# Reading the interface of a minibinder for peptidyl-tRNA hydrolase

The target is peptidyl-tRNA hydrolase, an enzyme that frees tRNA from unfinished peptides. The site spans helices, strands and loops, where many lysines and arginines lie among hydrophobic side chains.

Target sequence: MEREIVQYHIVNSDLIKAYNVPSSKMSVQIGHGCTIIAVEYGHTNLFKEWYGERGNKQKKIVLRGKEKELNKLIELGAIPVYDNGINHVPPGSMTEVVFPPMPKEEAPKIIKRLQIYNG

Starting binder, 91 residues: GLSREELYIAMEKWADELINDDQIDSPEFKEKAKEFRDKLEEAYKNGASKEELIKLALEFVNTEPYQERVPYRIADDEDVLLEFFEDILED

The predicted pose of the binder on its target:
Amino acid sequence: MEREIVQYHIVNSDLIKAYNVPSSKMSVQIGHGCTIIAVEYGHTNLFKEWYGERGNKQKKIVLRGKEKELNKLIELGAIPVYDNGINHVPPGSMTEVVFPPMPKEEAPKIIKRLQIYNG
Amino acid sequence: GLSREELYIAMEKWADELINDDQIDSPEFKEKAKEFRDKLEEAYKNGASKEELIKLALEFVNTEPYQERVPYRIADDEDVLLEFFEDILED
Repeated sequence: MEREIVQYHIVNSDLIKAYNVPSSKMSVQIGHGCTIIAVEYGHTNLFKEWYGERGNKQKKIVLRGKEKELNKLIELGAIPVYDNGINHVPPGSMTEVVFPPMPKEEAPKIIKRLQIYNG
Repeated sequence: GLSREELYIAMEKWADELINDDQIDSPEFKEKAKEFRDKLEEAYKNGASKEELIKLALEFVNTEPYQERVPYRIADDEDVLLEFFEDILED
């Protein structure tokens, strides 16, 4: 059976709560994270396997976590995404962190307890 | 690892955080979290072992309302829960 490769996004639930950030704005930040990963990791074999034929795979899971949890995930290899265009938050706020595509089995244990982001 | 008391404190803190999280808008999830907290408190008061407390947490995470909101299945991953509770106490 073909292994499952996932691009994990973890949005900053502390920021969302503090500034009442709507899901439409967070969606843009997730898009920013997707672009960062494609530019910086698109050449890798894992990214290509994740991407599939003409982009037909691209499994993503969007979770939420507190800022302290996001900081721990950065230590484990997540890439922080900062805001330069959301009117709801201070400039430079960390809106999410994103991992390059990885096998689901290799996800950090923190990932396994986080809630989905439902907006 | 965690002592029995430390494990209970971590589990209680976690349950309270879930129950009070305004970003969780699932009454079904909140009901299961409250049931978990109630069972946890009763079991701890009555001398439940660490293993018995962990079984309550496993029971909770295996409920449908929980798995709908936490996409990773952890039914067989007891050490993920233990490591998670260690992280909670460091907060």

All structures and binding outcomes here are computer predictions, not measurements. Each step alters the working design, meaning the best binder so far, and is compared with it. Substitutions are always in the binder, and target residues are marked as such.

## Y72A and D77N

Loop residue Y72 rests against target K104 and K112, while D77, also in a loop, has no steady partner. Does predicted binding drop with Y72A and D77N?

Yes, it drops, and the variant cannot be placed reliably on the target. Losing the aromatic ring probably removes support for the lysines' hydrocarbon stems, though D77N may contribute.

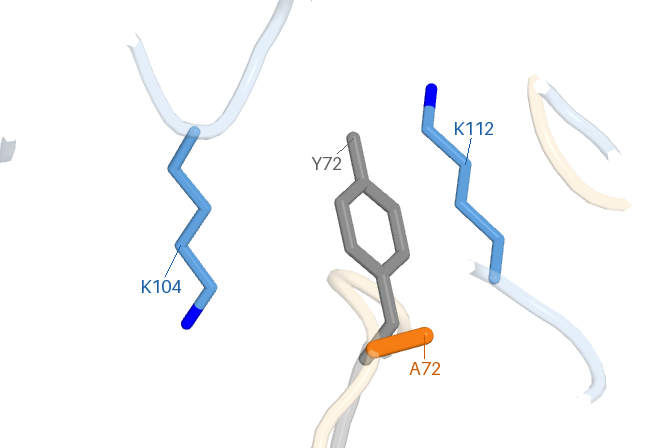
Y72A beside target K104 and K112, with the old side chain gray, the new one orange and target residues blue. Throughout, dashed lines are the polar contacts of just the one model drawn; only those that persist from model to model count as bonds in the text.

## R69Q and E83Y

R69 in helix 4 hydrogen-bonds to target Q115, pairs backbones with target I116 and lies near the like charge of target R64. E83 in helix 5 forms a salt bridge with target K109. How would a version with R69Q and E83Y compare in affinity?

Its predicted affinity is lower, and its position is uncertain. Removing an acid from beside a lysine is one plausible cost.

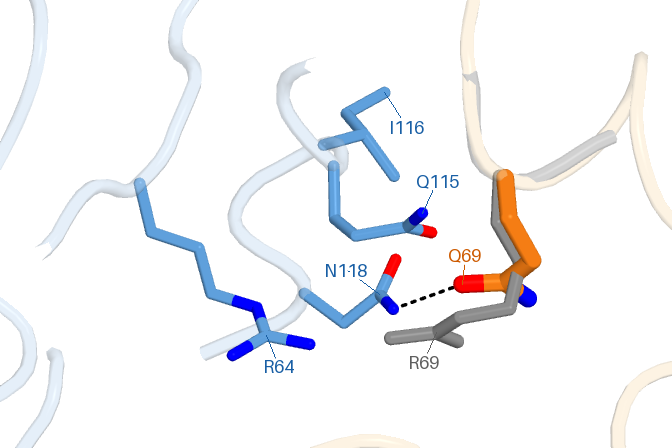
R69Q with target R64, Q115 and I116.

## V70I and Y72Q

Loop residue V70 lies against target R113, L114 and Q115, and Y72 against target K104 and K112. Would V70I and Y72Q be worth keeping?

No, modelled binding declines, with no dependable arrangement of the complex. A second loss involving Y72 suggests that its ring matters, although isoleucine's extra bulk could also interfere.

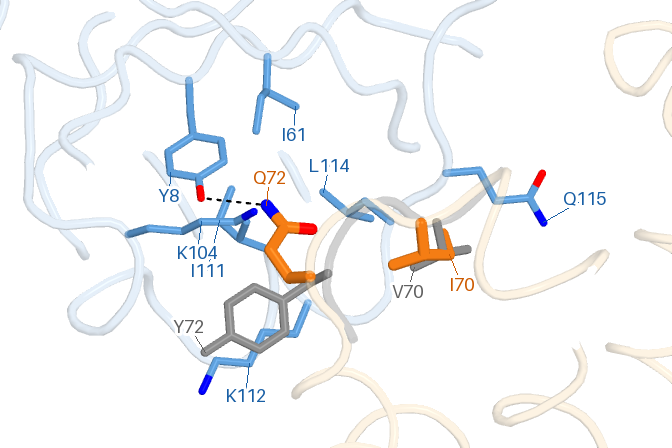
V70I and Y72Q among target Y8, K104, K112, L114 and Q115.

## Y66A and F84M

Y66 in helix 4 grazes target R113, and F84 in helix 5 presses against it. What do Y66A and F84M do to the strength of the complex?

They are predicted to weaken it. Two aromatic rings leave the neighbourhood of one arginine, but without a trustworthy structure the contacts cannot say which loss matters.

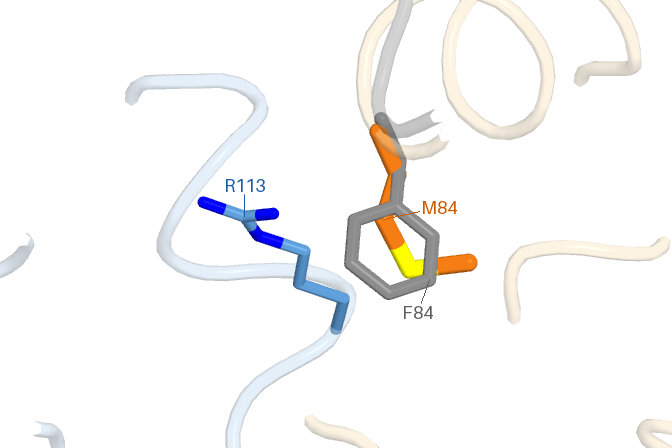
F84M near target R113, overlaid on the earlier design's pose.

## I74H and E83L

Loop residue I74 brushes target K112, while E83 pairs with target K109. What verdict describes the expected effect of I74H and E83L on binding?

Decline. The new contacts are uncertain, but leucine, like tyrosine earlier, cannot form a salt bridge, so position 83 may need its negative charge.

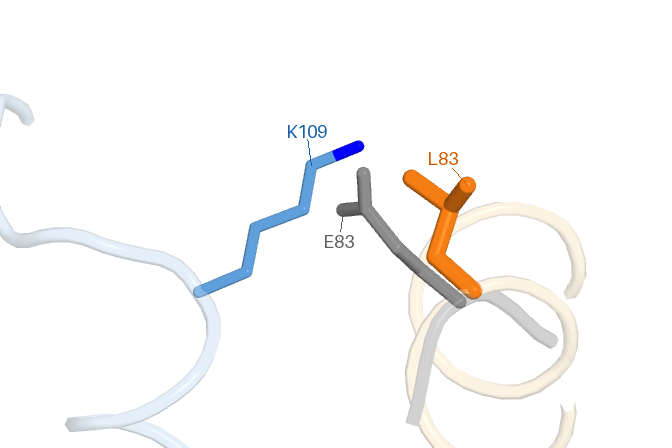
E83L near target K109, overlaid on the earlier design's pose.

## R69Y and Y72Q

R69 hydrogen-bonds with target Q115 and I116, and Y72 leans on target K104 and K112. Does binding fall with R69Y and Y72Q?

Yes, it is predicted to fall, and no clear binding geometry emerges. Loss of the ring at 72 is again a suspect, though its effect cannot be separated from that of R69Y.

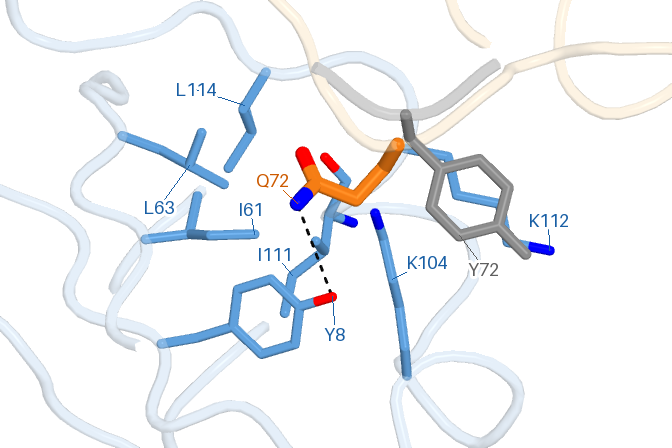
Y72Q among target Y8, K104, I111 and K112.

## E83D and F84M

The working design is still the starting binder, with E83 bridging to target K109 and F84 resting on target R113. How would affinity compare with E83D and F84M in place?

Predicted affinity is higher, and both substitutions are carried forward. D83 still touches target K109 but bridges to target R113, which M84 also contacts. Binder V80 and D87 join in around that arginine, and E90 pairs with target K68, while Q23 loses its hydrogen bond to target S13 and F29 eases off target Q115. The shorter acid and flexible methionine may together seat helix 5 better.

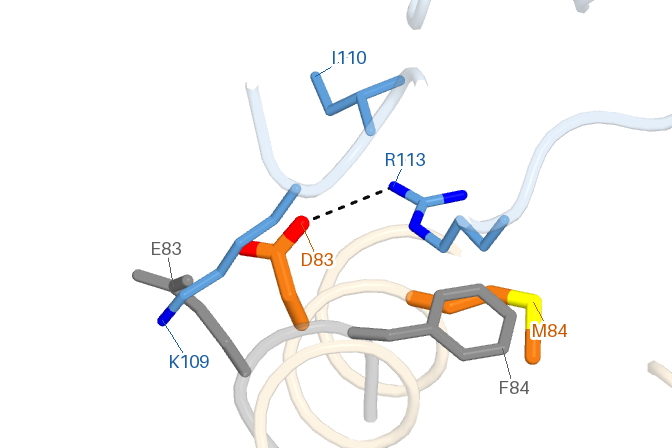
E83D and F84M with target K109, I110 and R113.

## D21L and M84S

Loop residue D21 forms a salt bridge with target R64, and M84 lies along target R113. Would D21L and M84S be worth adopting?

No, predicted binding declines sharply, leaving the binder's placement unresolved. The likely cost is a lost charge pair, lost packing from the small serine, or both.

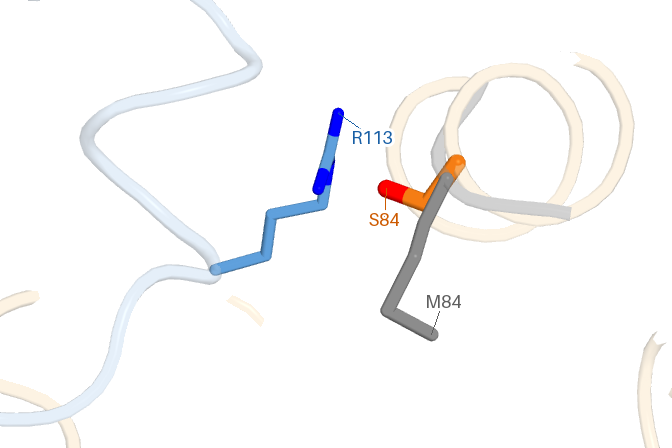
M84S near target R113, overlaid on the earlier design's pose.

## F29I and E90I

F29 in helix 2 skims target Q115. E90 in helix 5 bridges to target K68 and K72, and its backbone hydrogen-bonds to the former. What do F29I and E90I do to the complex?

They weaken it in the prediction. I29 keeps the light contact, but I90 merely grazes target K68. The missing salt bridges are the likelier cause.

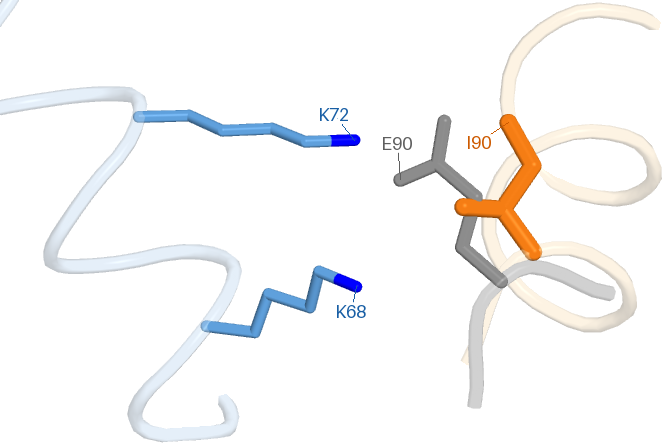
E90I with target K68 and K72.

## M11Q and Q23M

M11 in helix 1 makes no lasting target contact, and loop residue Q23 only just reaches target I16 and R64. What is the predicted consequence of M11Q and Q23M?

Improvement. Both enter the working design. M23 nestles against target S13, I16, K17, R64 and Y117, and binder D21 gains a salt bridge with target K17. Methionine's flexible, nonpolar chain seems to suit this patch. Q11 has no steady partner, though an indirect contribution remains possible.

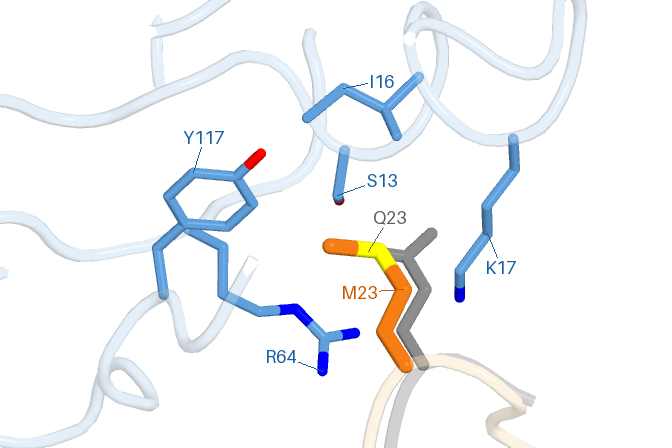
Q23M among target S13, I16, K17, R64 and Y117.

## D21Q and F29V

D21 now pairs with target K17 and R64, while F29 lightly meets target Q115. Does computed binding drop with D21Q and F29V?

Yes, steeply. Q21 offers only a hydrogen bond to target R64, and V29 has no steady contact. Binder M23 also loses its packing with target K17, and R69 its hydrogen bond to target Q115. A neutral amide appears to be a poor replacement for an acid between two positive groups, although F29V may share the blame.

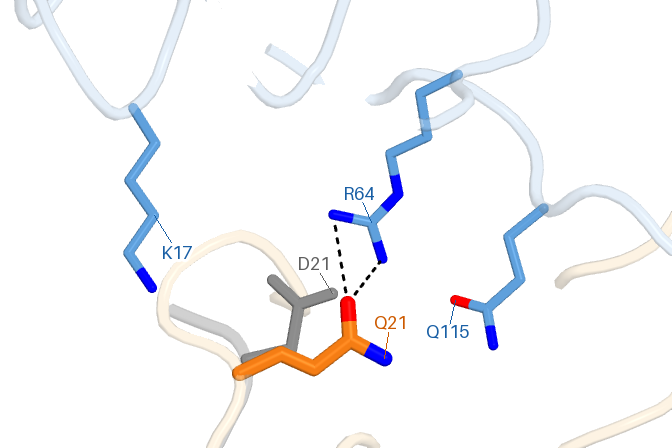
D21Q with target K17, R64 and Q115.

## E17D and M23R

E17 in helix 1 bridges to target K66, and M23 fills the patch around target I16 and Y117. How would a version with E17D and M23R compare?

It has lower predicted affinity. D17 keeps the bridge, and R23 touches target I16, hydrogen-bonding to its backbone and to target N20. However, the broader packing is gone, as is D21's bridge to target K17. Despite new contacts by binder V70 and Y72, arginine probably fits this already positive patch poorly.

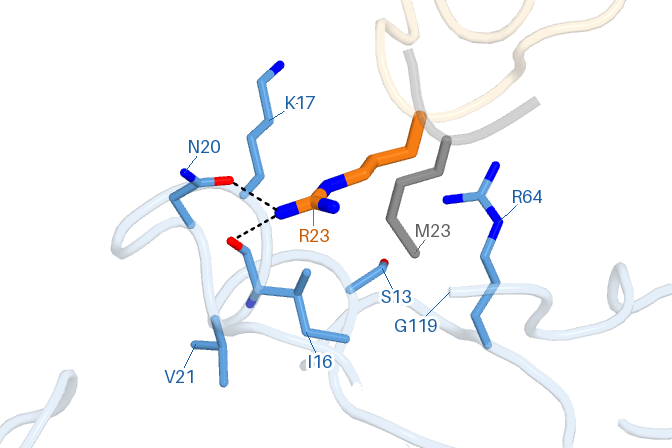
M23R among target I16, K17, N20 and R64.

## V70T and P71A

V70 now brushes target L114 and I116. Its loop neighbour P71 sits against target I61 and L63, with a backbone hydrogen bond to target K104. Would V70T and P71A be worth keeping?

Yes, modelled binding improves, and both stay. T70 makes only light contacts, A71 retains target I61 and K104 but not L63, and binder Y72 gains packing with target I111. These small shifts do not clearly explain the gain, though removing proline may let the loop settle.

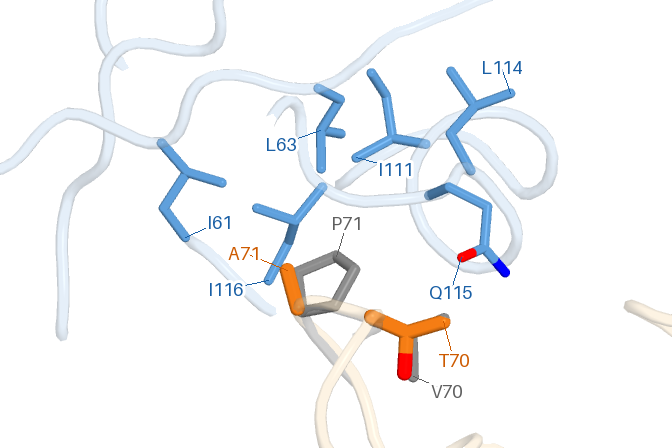
V70T and P71A among target I61, L63, I111, L114 and I116.

## R69S and I74V

R69 bonds with target Q115 and I116 but sits near positive target R64, while I74 grazes target K112. What do R69S and I74V do to the strength of the complex?

They are predicted to strengthen it, and both are carried forward. S69 preserves the hydrogen bonds without the like charge, and V74 lightly touches target K112 and R113. Relief of repulsion plausibly outweighs the loss of A71's bond to target K104 and Y72's packing with target I111.

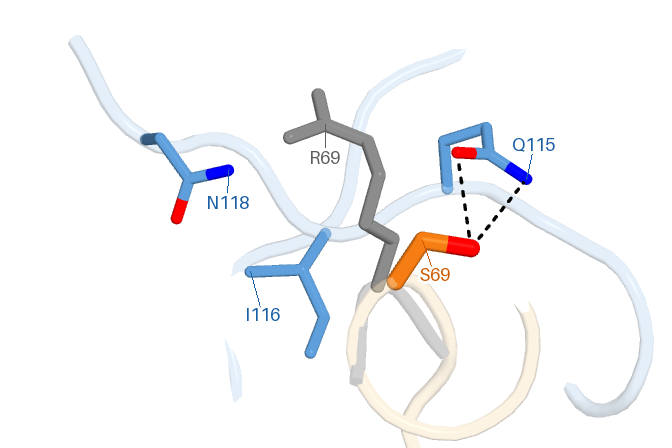
R69S with target Q115, I116 and N118.

## I24E and E90M

Loop residue I24 skims target R64 and Q115, and E90 pairs with target K72. Which word sums up the expected effect of I24E and E90M on binding?

Decline, and a large one, with no reliable placement of the binder. Methionine cannot keep the salt bridge, and a charge at 24 may disturb the loop carrying D21 and M23.

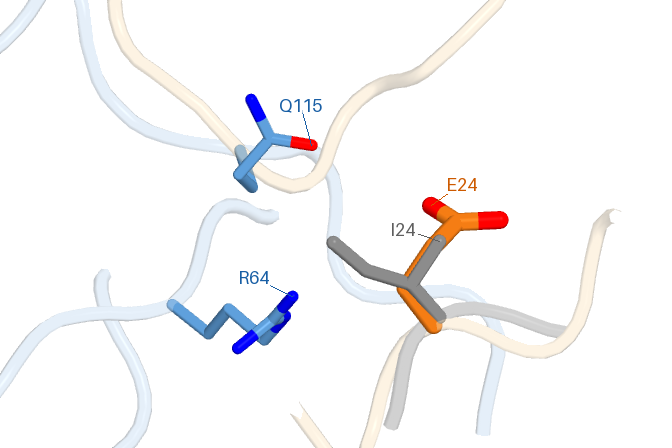
I24E near target R64 and Q115, overlaid on the earlier design's pose.

## F29Y and E68K

F29 has a glancing contact with target Q115, as binder E68 in helix 4 does with target I116. Does binding drop with F29Y and E68K?

Yes, it is computed to drop. Y29 hydrogen-bonds to target Q115, but S69 loses its own bond there, and V80 leaves target K109. Tyrosine may simply displace an existing partner, while the added lysine may be unwelcome near a positive surface.

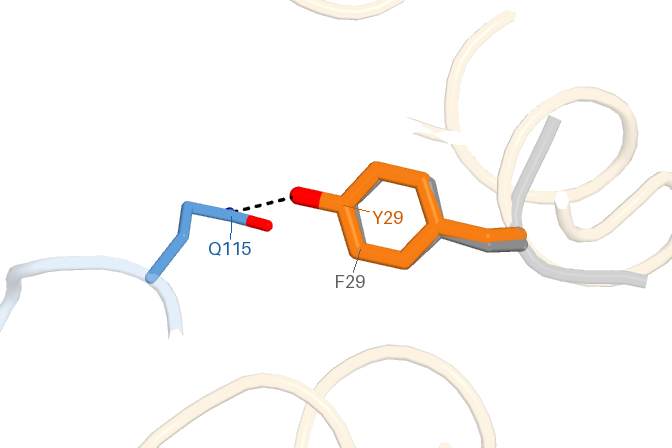
F29Y beside target Q115.

## Y72W and V74E

Y72 lies against target Y8, K104 and K112, hydrogen-bonding to the first and to the backbone of the second. V74 brushes target K112 and R113. How would affinity compare after Y72W and V74E?

Predicted affinity is far lower. W72 holds only target K112, with which E74 forms a salt bridge. Binder I24 and T70 gain packing, while A71 and V80 lose some. Tryptophan, larger and lacking the hydroxyl, probably cannot reproduce tyrosine's fit, though V74E is not tested alone.

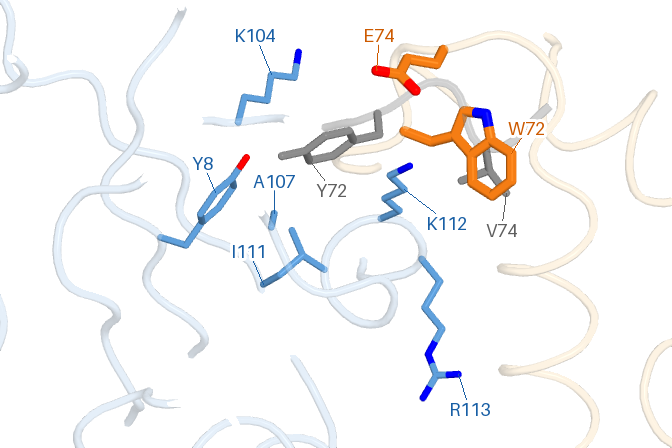
Y72W and V74E among target Y8, K104, K112 and R113.

## F29Y and K50E

F29 just reaches target Q115, and K50 in helix 3 has no stable target contact. Would F29Y and K50E be worth adopting?

No, predicted binding declines. Y29 again hydrogen-bonds to target Q115 and V80 again leaves target K109, while E50 finds no partner. The repeat with a different companion substitution points toward F29Y, which may shift the binder unfavorably.

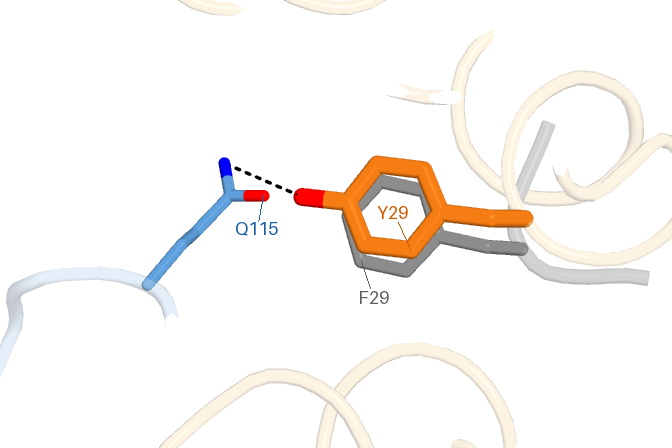
F29Y with target Q115.

## The resulting design

The best design overall is the one reached with R69S and I74V, which also carries E83D, F84M, M11Q, Q23M, V70T and P71A. It is predicted to bind far better than the start, and its interface is modelled with confidence.

Final sequence: GLSREELYIAQEKWADELINDDMIDSPEFKEKAKEFRDKLEEAYKNGASKEELIKLALEFVNTEPYQESTAYRVADDEDVLLDMFEDILED

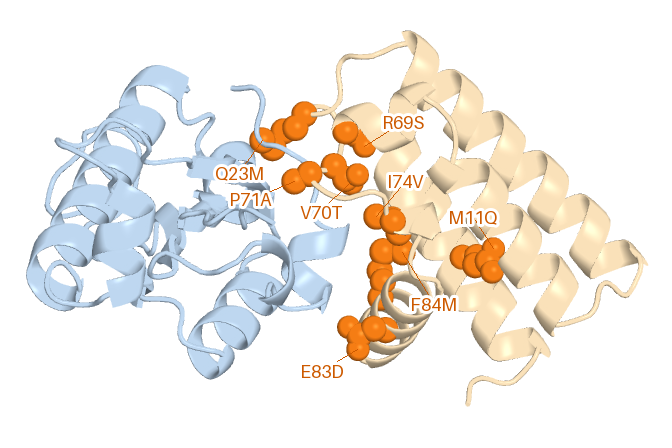
The whole final complex, with the target pale blue, the binder pale orange and side chains that differ from the start as orange spheres.

## What this target wants

The predictions favor acids placed directly against the target's positive groups: binder E17 at target K66, D21 at target K17 and R64, and D83, D87, E90 and D91 along target K109, R113, K72 and K68.

They also favor nonpolar packing, with methionine at 23 against target I16 and Y117, A71 on target I61, and V80 and M84 along target R113. Tyrosine at 72 combines packing with hydrogen bonds, and a small, neutral serine at 69 holds target Q115 and I116 without repelling target R64.

Because substitutions come in pairs, individual preferences remain inferences. The predictions nonetheless argue against removing the binder's charge at 21, 83 or 90, replacing Y72 or F29, or putting arginine at 23 or glutamate at 24. A new hydrogen bond or salt bridge is a poor trade when established contacts are lost with it.